Designing a minibinder against a Streptomyces PLAT domain-containing protein

The target is a PLAT domain-containing protein from an unclassified Streptomyces, or possibly one domain of it: MDEDAFVESGVTTVGEGTRNLSSLTKGKRYEAVVACVGTGAVNVTIGSTPARTQNCDGNAVTYRIQSAPADLTLIIKGSPGASGAVAWQINEEQGH

The starting binder has 88 residues: REIELEVGGVDIELEFSGDSVQLRLRDGGRRVVVNASRPEAAAALFDFEEAGSLRRFAIRTLRRSLEAAAADDPDKREALAPFFERLA

Modelled complex:
């Protein structure tokens, strides 16, 4: 019933990566969920936070966005030698 | 090289770069972004017409790409289940 949580999703190859700009409601809480499948790892940068490395083993990693900017940058870049597919979701954090 | 169109109230943009296509579907405040080859982008548009909603389109399209990359690796396929449960 709660379809309002879905804001954005996408998919790209690890080799191409993405520089994604999402329009969010400033101050609201969101979560970004990233899954990578293939060989190697990707570096994930959300907004102004430091990049984090995530292995391409299929396990999703959730990145909490506690007070969103109006425009959120999500950067996913494959580590050298990495390959495969990477996908993301941006969801509204449910009200409790 | 952009093509813009609207299907059933959903705005669709295709941006071409060589053999790659970025497909962007927008319905109100919701969006799906797919980077794919030309044949894959065409398949995705067909899936969108059949899916009837942006959420179902997202599930089908992301699953196709991630499962293809997982190939025959059952551990990676199993690991993806929570990701799709969040999207569903």
């Amino acid at each position: 019933m709660d379809e309002d949580a879905f804001v954005e999703s996408g998919v790209t190859t690890v080799g191409e990566g993405t520089r994604n700009l999402s329009s969010l409601t400033k101050g609201k809480r969101y979560e970004a969920v990233v899954a990578c499948v293939g060989t190697g790892a990707v570096n994930v940068t959300i907004g102004s936070t430091p990049a984090r490395t995530q292995n391409c083993d299929g396990n999703a990693v959730t990145y909490r966005i506690q007070s969103a900017p109006a425009d959120l940058t999500l950067i996913i870049k494959g580590s050298p030698g990495a390959s495969g597919a990477v996908a993301w979701q941006i969801n509204e954090e449910q009200g409790h | 090289r952009e093509i813009e169109l609207e299907v059933g109230g959903v705005d669709i943009e295709l941006e071409f770069s060589g053999d790659s296509v970025q497909l962007r579907l927008r319905d109100g405040g919701r969006r799906v972004v797919v980077n794919a080859s030309r044949p894959e982008a065409a398949a995705a548009l067909f899936d969108f017409e059949e899916a009837g909603s942006l959420r179902r389109f997202a599930i089908r399209t992301l699953r196709r790409s991630l499962e293809a990359a997982a190939a025959d690796d059952p551990d990676k396929r199993e690991a993806l289940a929570p990701f799709f449960e969040r999207l569903a």

At the site, the binder's strand 4 pairs backbone to backbone with the target strand running from V7 to V11. Binder helices 2 and 3 cover target F6 and a largely hydrophobic sheet face that includes target V33, A35, V37 and A87.

All structures and outcomes are computed, not measured: a structure prediction model scores each variant's interface. Each variant is made from, and compared with, the incumbent, the best design so far. Mutations are always in the binder.

1. Problem: Binder L62 in helix 2 rests on target G10, V11 and A87, and L87 in helix 3 on target F6 and Q89. What does L62M + L87I do? Solution: The score is essentially unchanged, and the starting design stays. M62 meets target S9 and A87, while I87 keeps target Q89. Both replacements remain hydrophobic, which may be why they are tolerated.

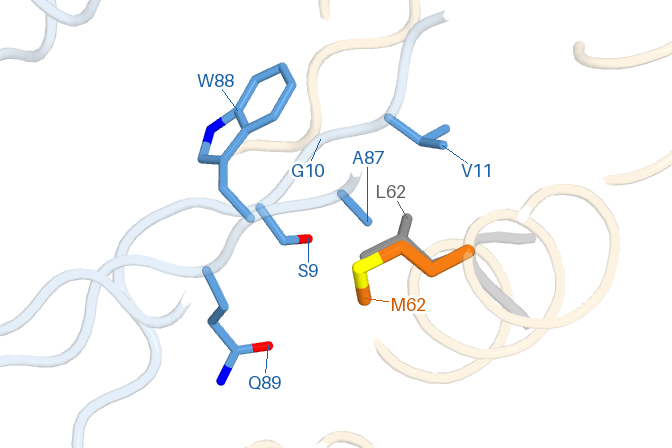
L62M near target S9 and A87, with the old side chain gray, the new one orange and target residues blue. Here and below, any dashes link polar atoms that lie close in one sampled model; the description keeps to bonds found in a majority of the models.

2. Problem: Binder R30 in strand 4 touches target E3 and F6, L66 in helix 2 covers target A85 to A87, and F83 in helix 3 spans the sheet around target A35. How does R30S + L66N + F83M fare? Solution: It is far inferior by the score. The model cannot place the binder reliably, so no contacts identify the responsible mutation.

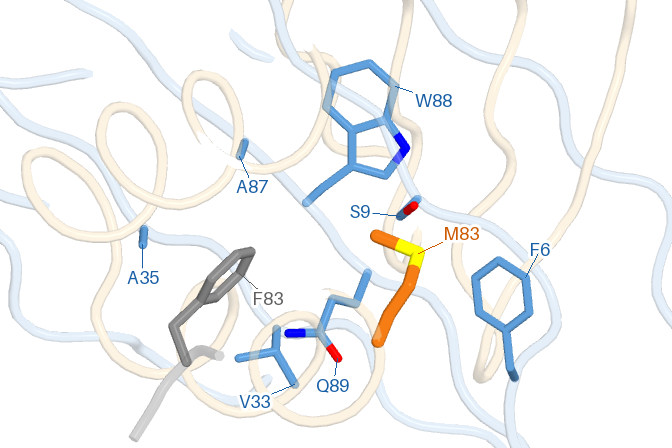
F83M overlaid on the incumbent's pose, near target V33, A35 and A87.

3. Problem: Binder V33 in strand 4 touches target W88, R55 in helix 2 meets target E3 and F6, and L80 in helix 3 meets target V37 and G58. What follows from V33I + R55A + L80Y? Solution: The predicted effect is strongly negative, with no dependable docking. Losing the long arginine or crowding position 80 could each contribute.

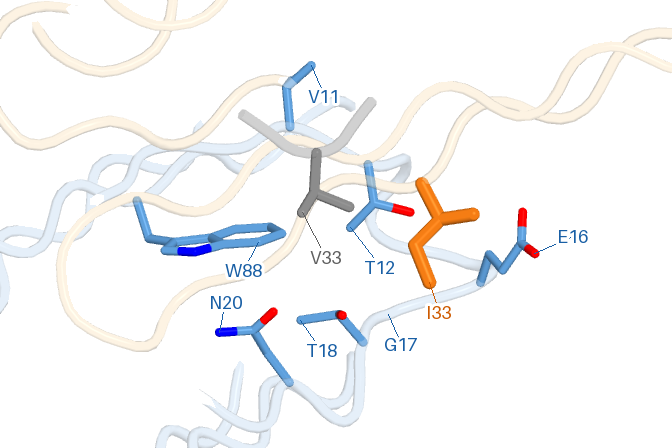
V33I superimposed on the incumbent's pose, near target N20 and W88.

4. Problem: Binder R31 in strand 4 forms a salt bridge with target E8 and hydrogen bonds to target N20 and L21; L80 lies against target V37 and G58. What about R31E + L80F? Solution: By the score, this variant is much inferior. E31 loses those bonds and the backbone pairing with target V7, probably because target E8 repels it. F80 keeps both neighbours, though its share is unknown.

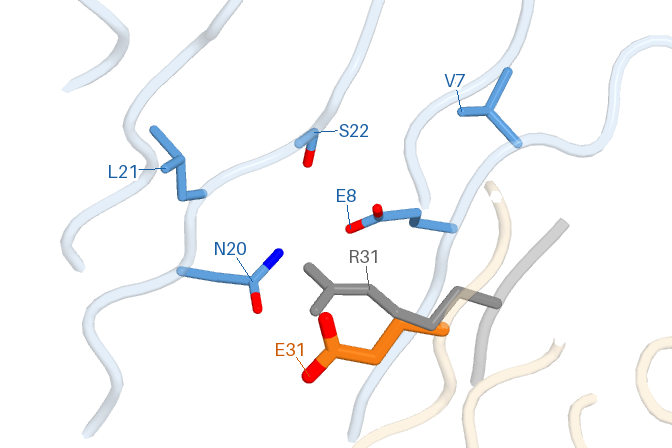
R31E beside target E8, N20 and L21.

5. Problem: Binder L62 covers target G10, V11 and A87, A79 in helix 3 touches the target loop at G58 and N59, and L87 meets target F6 and Q89. How does L62Q + A79L + L87R compare? Solution: It is inferior by the score. Q62 hydrogen bonds to target G10, W88 and Q89, L79 keeps the loop, and R87 shifts to target M1. The new bonds may not repay the lost hydrophobic contact, including that of binder F83 with target A87 and W88.

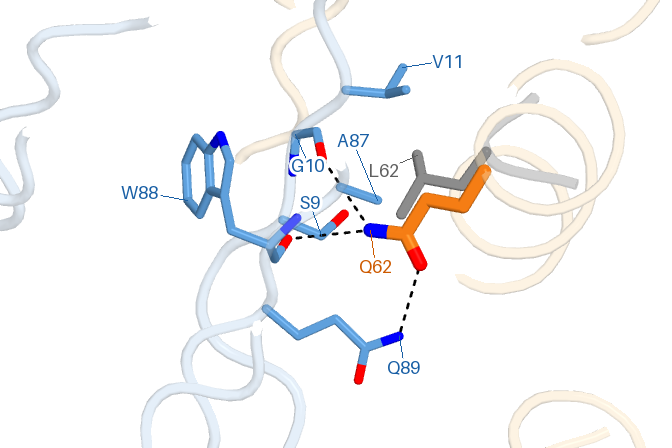
L62Q among target G10, W88 and Q89.

6. Problem: Binder S20 in strand 3 only grazes target E16, while R55 lies against target E3 and F6. What is the effect of S20T + R55M? Solution: The predicted effect is sharply negative, and the binder's position becomes uncertain. Since S20T is a mild change at the rim, removing arginine beside the target's acidic N-terminus seems the likelier cause.

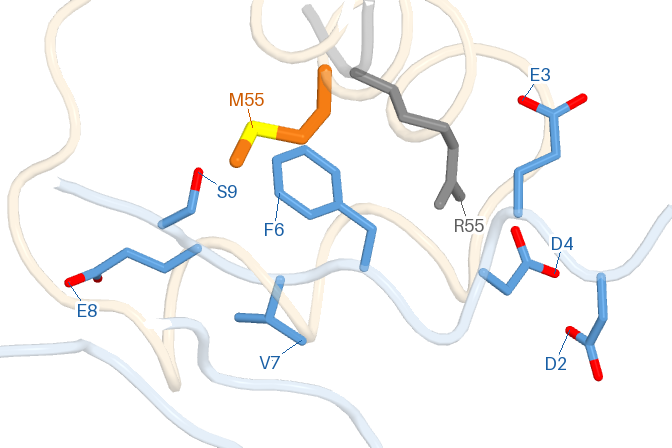
R55M laid onto the incumbent's pose, near target E3 and F6.

7. Problem: Binder G29, in a loop, skims target V7; V33 pairs with target S9 and V11 and touches target W88; S65 in helix 2 meets target V11. What does G29N + V33I + S65L bring? Solution: It is superior by the score and becomes the incumbent. All three positions keep their partners, so the contacts do not explain the gain. Larger hydrophobic side chains may cover target V11 and W88 more fully.

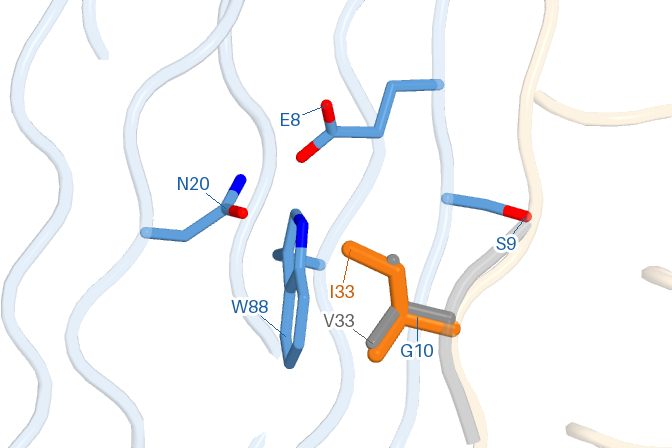
V33I beside target S9, N20 and W88.

8. Problem: Binder R30 now forms a salt bridge with target D4 and bonds to the backbone of target F6, while L62 and L66 both touch target A87. How does R30M + L62R + L66F perform? Solution: A large negative effect is predicted. M30 loses both polar links, R62 bonds to target S9 and Q89, and F66 reaches target A35 and V37. The added contacts may not offset the lost links and a charge on the hydrophobic face.

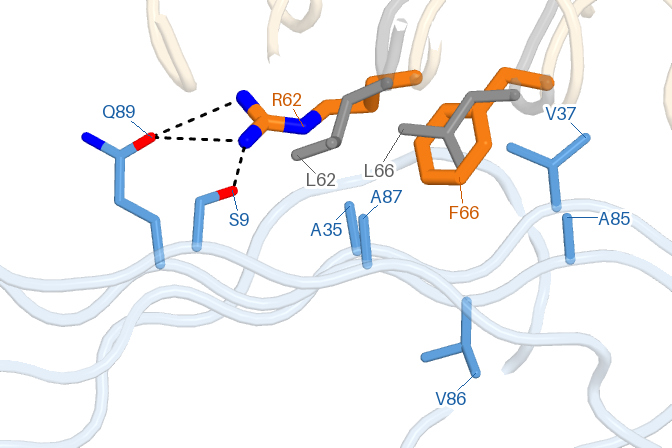
L66F and L62R near target S9, V37, A87 and Q89.

9. Problem: Binder R31 pairs with target E8, A58 in helix 2 brushes target S9, and F83 covers target V33, A35 and A87. What happens with R31E + A58Q + F83D? Solution: The variant is far inferior by the score, and no trustworthy complex emerges. Plausibly, one new acid is repelled by target E8 and the other is costly to bury.

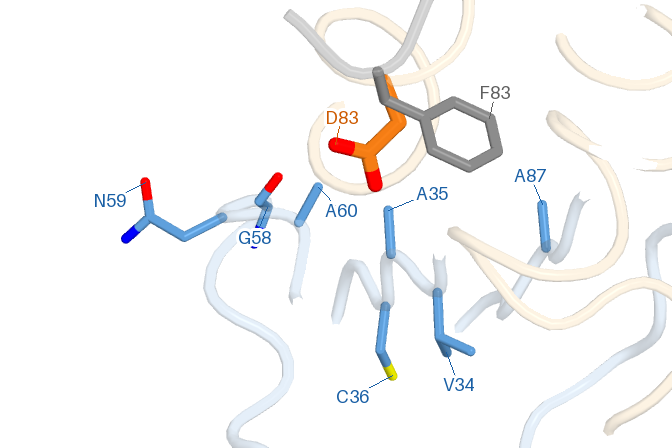
F83D overlaid on the incumbent's pose, near target A35, A60 and A87.

10. Problem: Binder R30 engages target D4 and F6, and N35 in strand 4 hydrogen bonds to target T12. Does R30H + N35G alter the prediction? Solution: The predicted effect is negative. H30 keeps target F6 but loses the salt bridge, and G35 retains only its backbone pairing with target V11. Either loss could matter, as could glycine's flexibility within a strand.

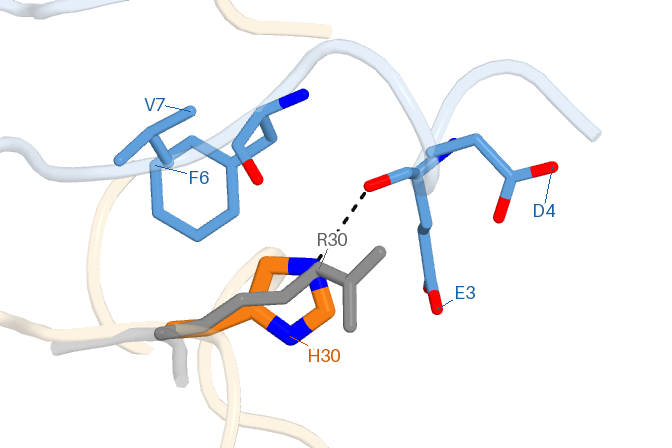
R30H beside target D4 and F6.

11. Problem: Binder F83 spreads across the target sheet, R86 in helix 3 forms a salt bridge with target E31 and touches target V33, and the terminal A88 grazes target M1. Where does F83M + R86S + A88V land? Solution: It proves greatly inferior by the score. M83 keeps only target A35, A87 and Q89, S86 loses the bridge, and V88 has no lasting contact. Thinner coverage and the missing charge pair probably both count.

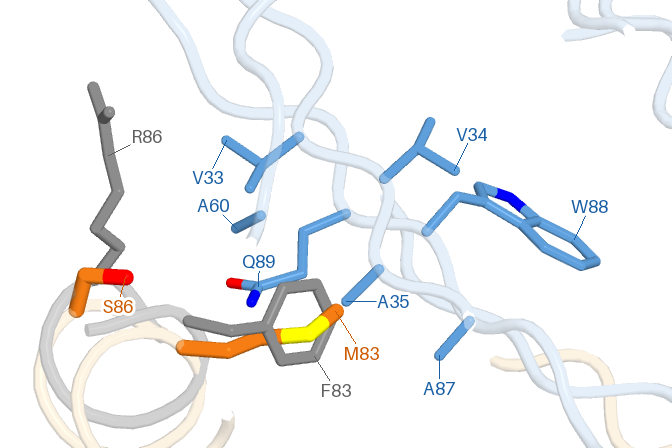
F83M and R86S near target V33, A35 and Q89.

12. Problem: Binder L62 sits on target G10, V11 and A87, while A88 scarcely reaches target M1. What comes of L62I + A88Q? Solution: The predicted effect is about neutral, so the incumbent stays. I62 keeps target G10 and V11, and Q88 finds no steady partner. As with methionine, hydrophobic character at position 62 seems to matter more than exact shape.

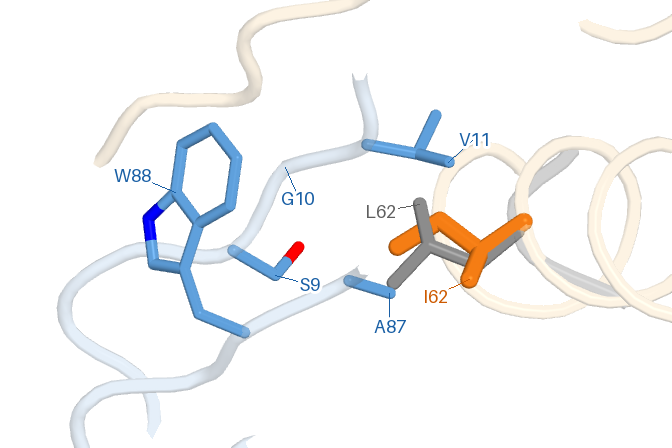
L62I beside target G10, V11 and A87.

13. Problem: Binder S20 skims target E16, N35 bonds to target T12, and A70 in helix 2 just reaches target V37. How does S20G + N35D + A70F do? Solution: Its predicted effect is heavily negative. G20 loses contact, D35 keeps its bonds, and F70 gains target V37 and G38, while binder L62, L66 and A69 each lose some packing. The bulky ring may displace helix 2, although the contacts do not settle the cause.

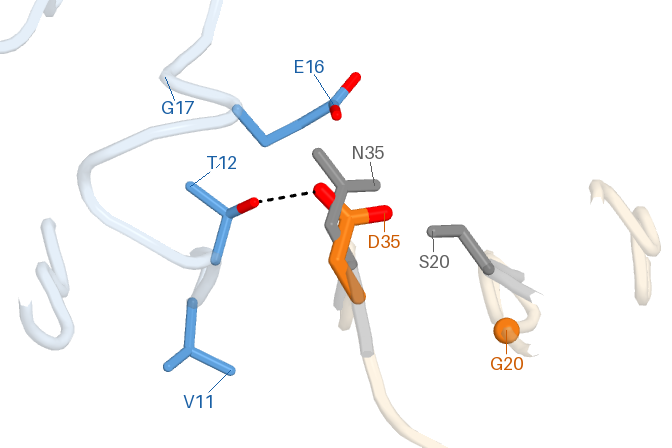
N35D and S20G near target T12 and E16.

14. Problem: Binder S20 lies at the edge of target E16, R55 now forms a salt bridge with target E3, and K76 in helix 3 touches target V37 and D57. What does S20Y + R55M + K76L yield? Solution: The result is much inferior by the score, with no reliable placement. R55M is a suspect because variant 6 shares it, but it is not isolated.

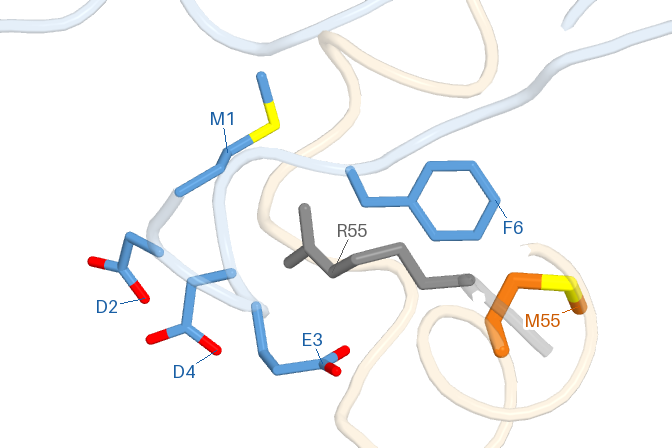
R55M superimposed on the incumbent's pose, near target E3, D4 and F6.

15. Problem: Binder A58 lightly touches target S9, and K76 lies against target V37 and D57 without a salt bridge. What results from A58G + K76M? Solution: This variant is far superior by the score and becomes the incumbent. M76 adds target G38, while binder G58 still only grazes target S9. Elsewhere, binder S53 gains a hydrogen bond to target E3. Methionine may suit the patch around target V37, and glycine may let helix 2 settle, but their contributions cannot be separated.

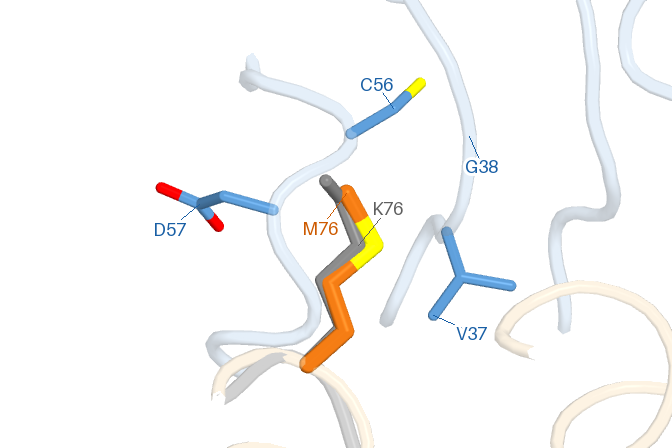
K76M beside target V37, G38 and D57.

16. Problem: Binder I33 pairs with the target strand and touches target N20 and W88, and A79 meets target G58 and N59. How does I33Y + A79T compare? Solution: The two designs are about level by the score, and the incumbent remains. Y33 keeps the pairing and target W88, and T79 keeps target G58. Position 33 appears to accept several sizes of side chain.

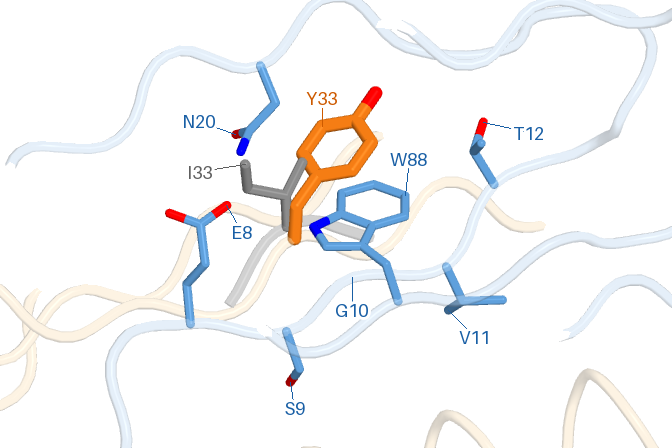
I33Y beside target S9, N20 and W88.

17. Problem: Binder R56 in helix 2 hardly contacts target E3, whereas L62 covers target G10, V11 and A87. What does R56Q + L62D change? Solution: The prediction is a large negative effect. Q56 makes no stable contact, and D62 keeps only target A87. A charge on this hydrophobic patch is the likely cost, consistent with the glutamine and arginine variants here.

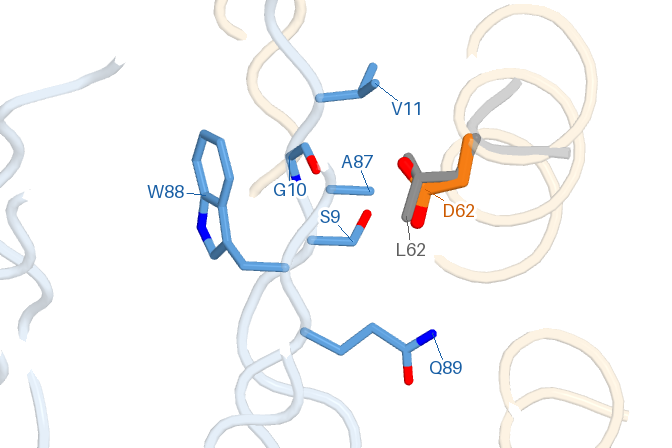
L62D near target G10, V11 and A87.

18. Problem: Binder L66 covers target A85 to A87, A70 brushes target V37, and R86 pairs with target E31. How does L66K + A70M + R86S fare? Solution: By the score it is far inferior, and the model finds no convincing arrangement. Burying lysine and removing a salt bridge are both plausible causes.

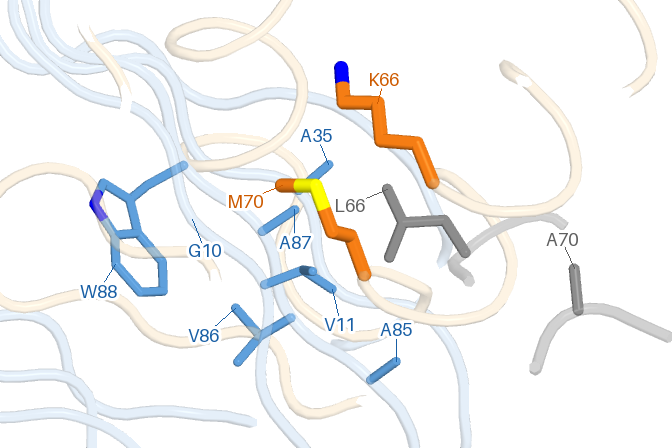
L66K and A70M overlaid on the incumbent's pose, near target A85, V86 and A87.

19. Problem: In binder helix 2, L54 touches target F6, R55 engages target M1, E3 and F6, and L66 rests on target A85 to A87. What follows from L54I + R55V + L66V? Solution: The predicted effect is strongly negative, and the docking is unresolved. Three beta-branched residues may destabilize the helix, and valine cannot form the salt bridge to target E3.

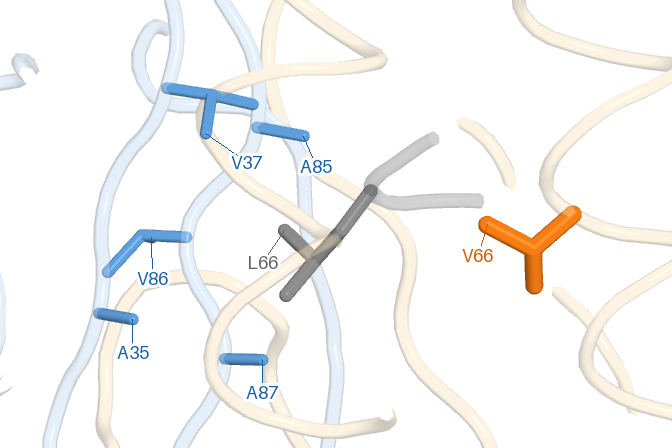
L66V laid onto the incumbent's pose, near target A85, V86 and A87.

The best design overall is variant 15, far superior to the start by the score, with a confidently predicted interface. It carries G29N + V33I + A58G + S65L + K76M: REIELEVGGVDIELEFSGDSVQLRLRDGNRRVIVNASRPEAAAALFDFEEAGSLRRFGIRTLRRLLEAAAADDPDMREALAPFFERLA

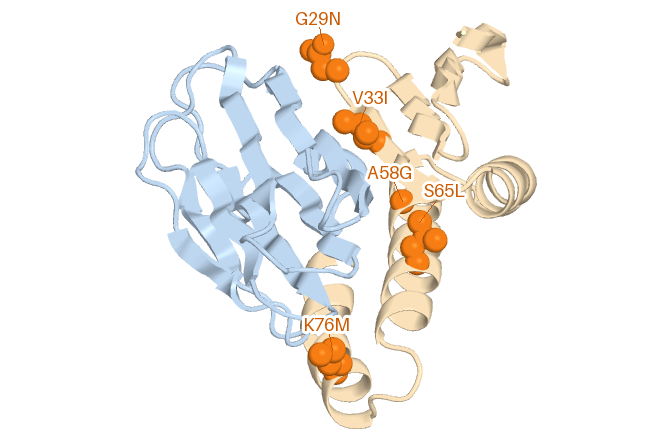
The final complex, with the target pale blue, the binder pale orange and side chains that differ from the start as orange spheres.

What does this target want from a binder? Every variant combines mutations, so preferences at single positions are inferences. The predictions favor a strand that pairs with target V7, S9 and V11 through binder positions 31, 33 and 35, with asparagine at 35 reaching target T12 and isoleucine or tyrosine at 33 against target W88.

Over the target's sheet, they favor hydrophobic binder side chains: leucine, isoleucine or methionine at 62, leucine at 66 and 80, and phenylalanine at 83. Both predicted gains include a polar residue turning hydrophobic beside a target valine: L65 arrives with N29 and I33, and M76 with glycine at 58. Around this core, they favor binder arginines at 30, 31, 55 and 86, near target D4, E8, E3 and E31 respectively.

The predictions argue against removing those arginines, facing target E8 with an acid, or putting polar or charged side chains at binder positions 62, 66 and 83. Extra bulk is no general remedy, since the variants with aromatic rings at 66, 70 or 80 are all far inferior by the score.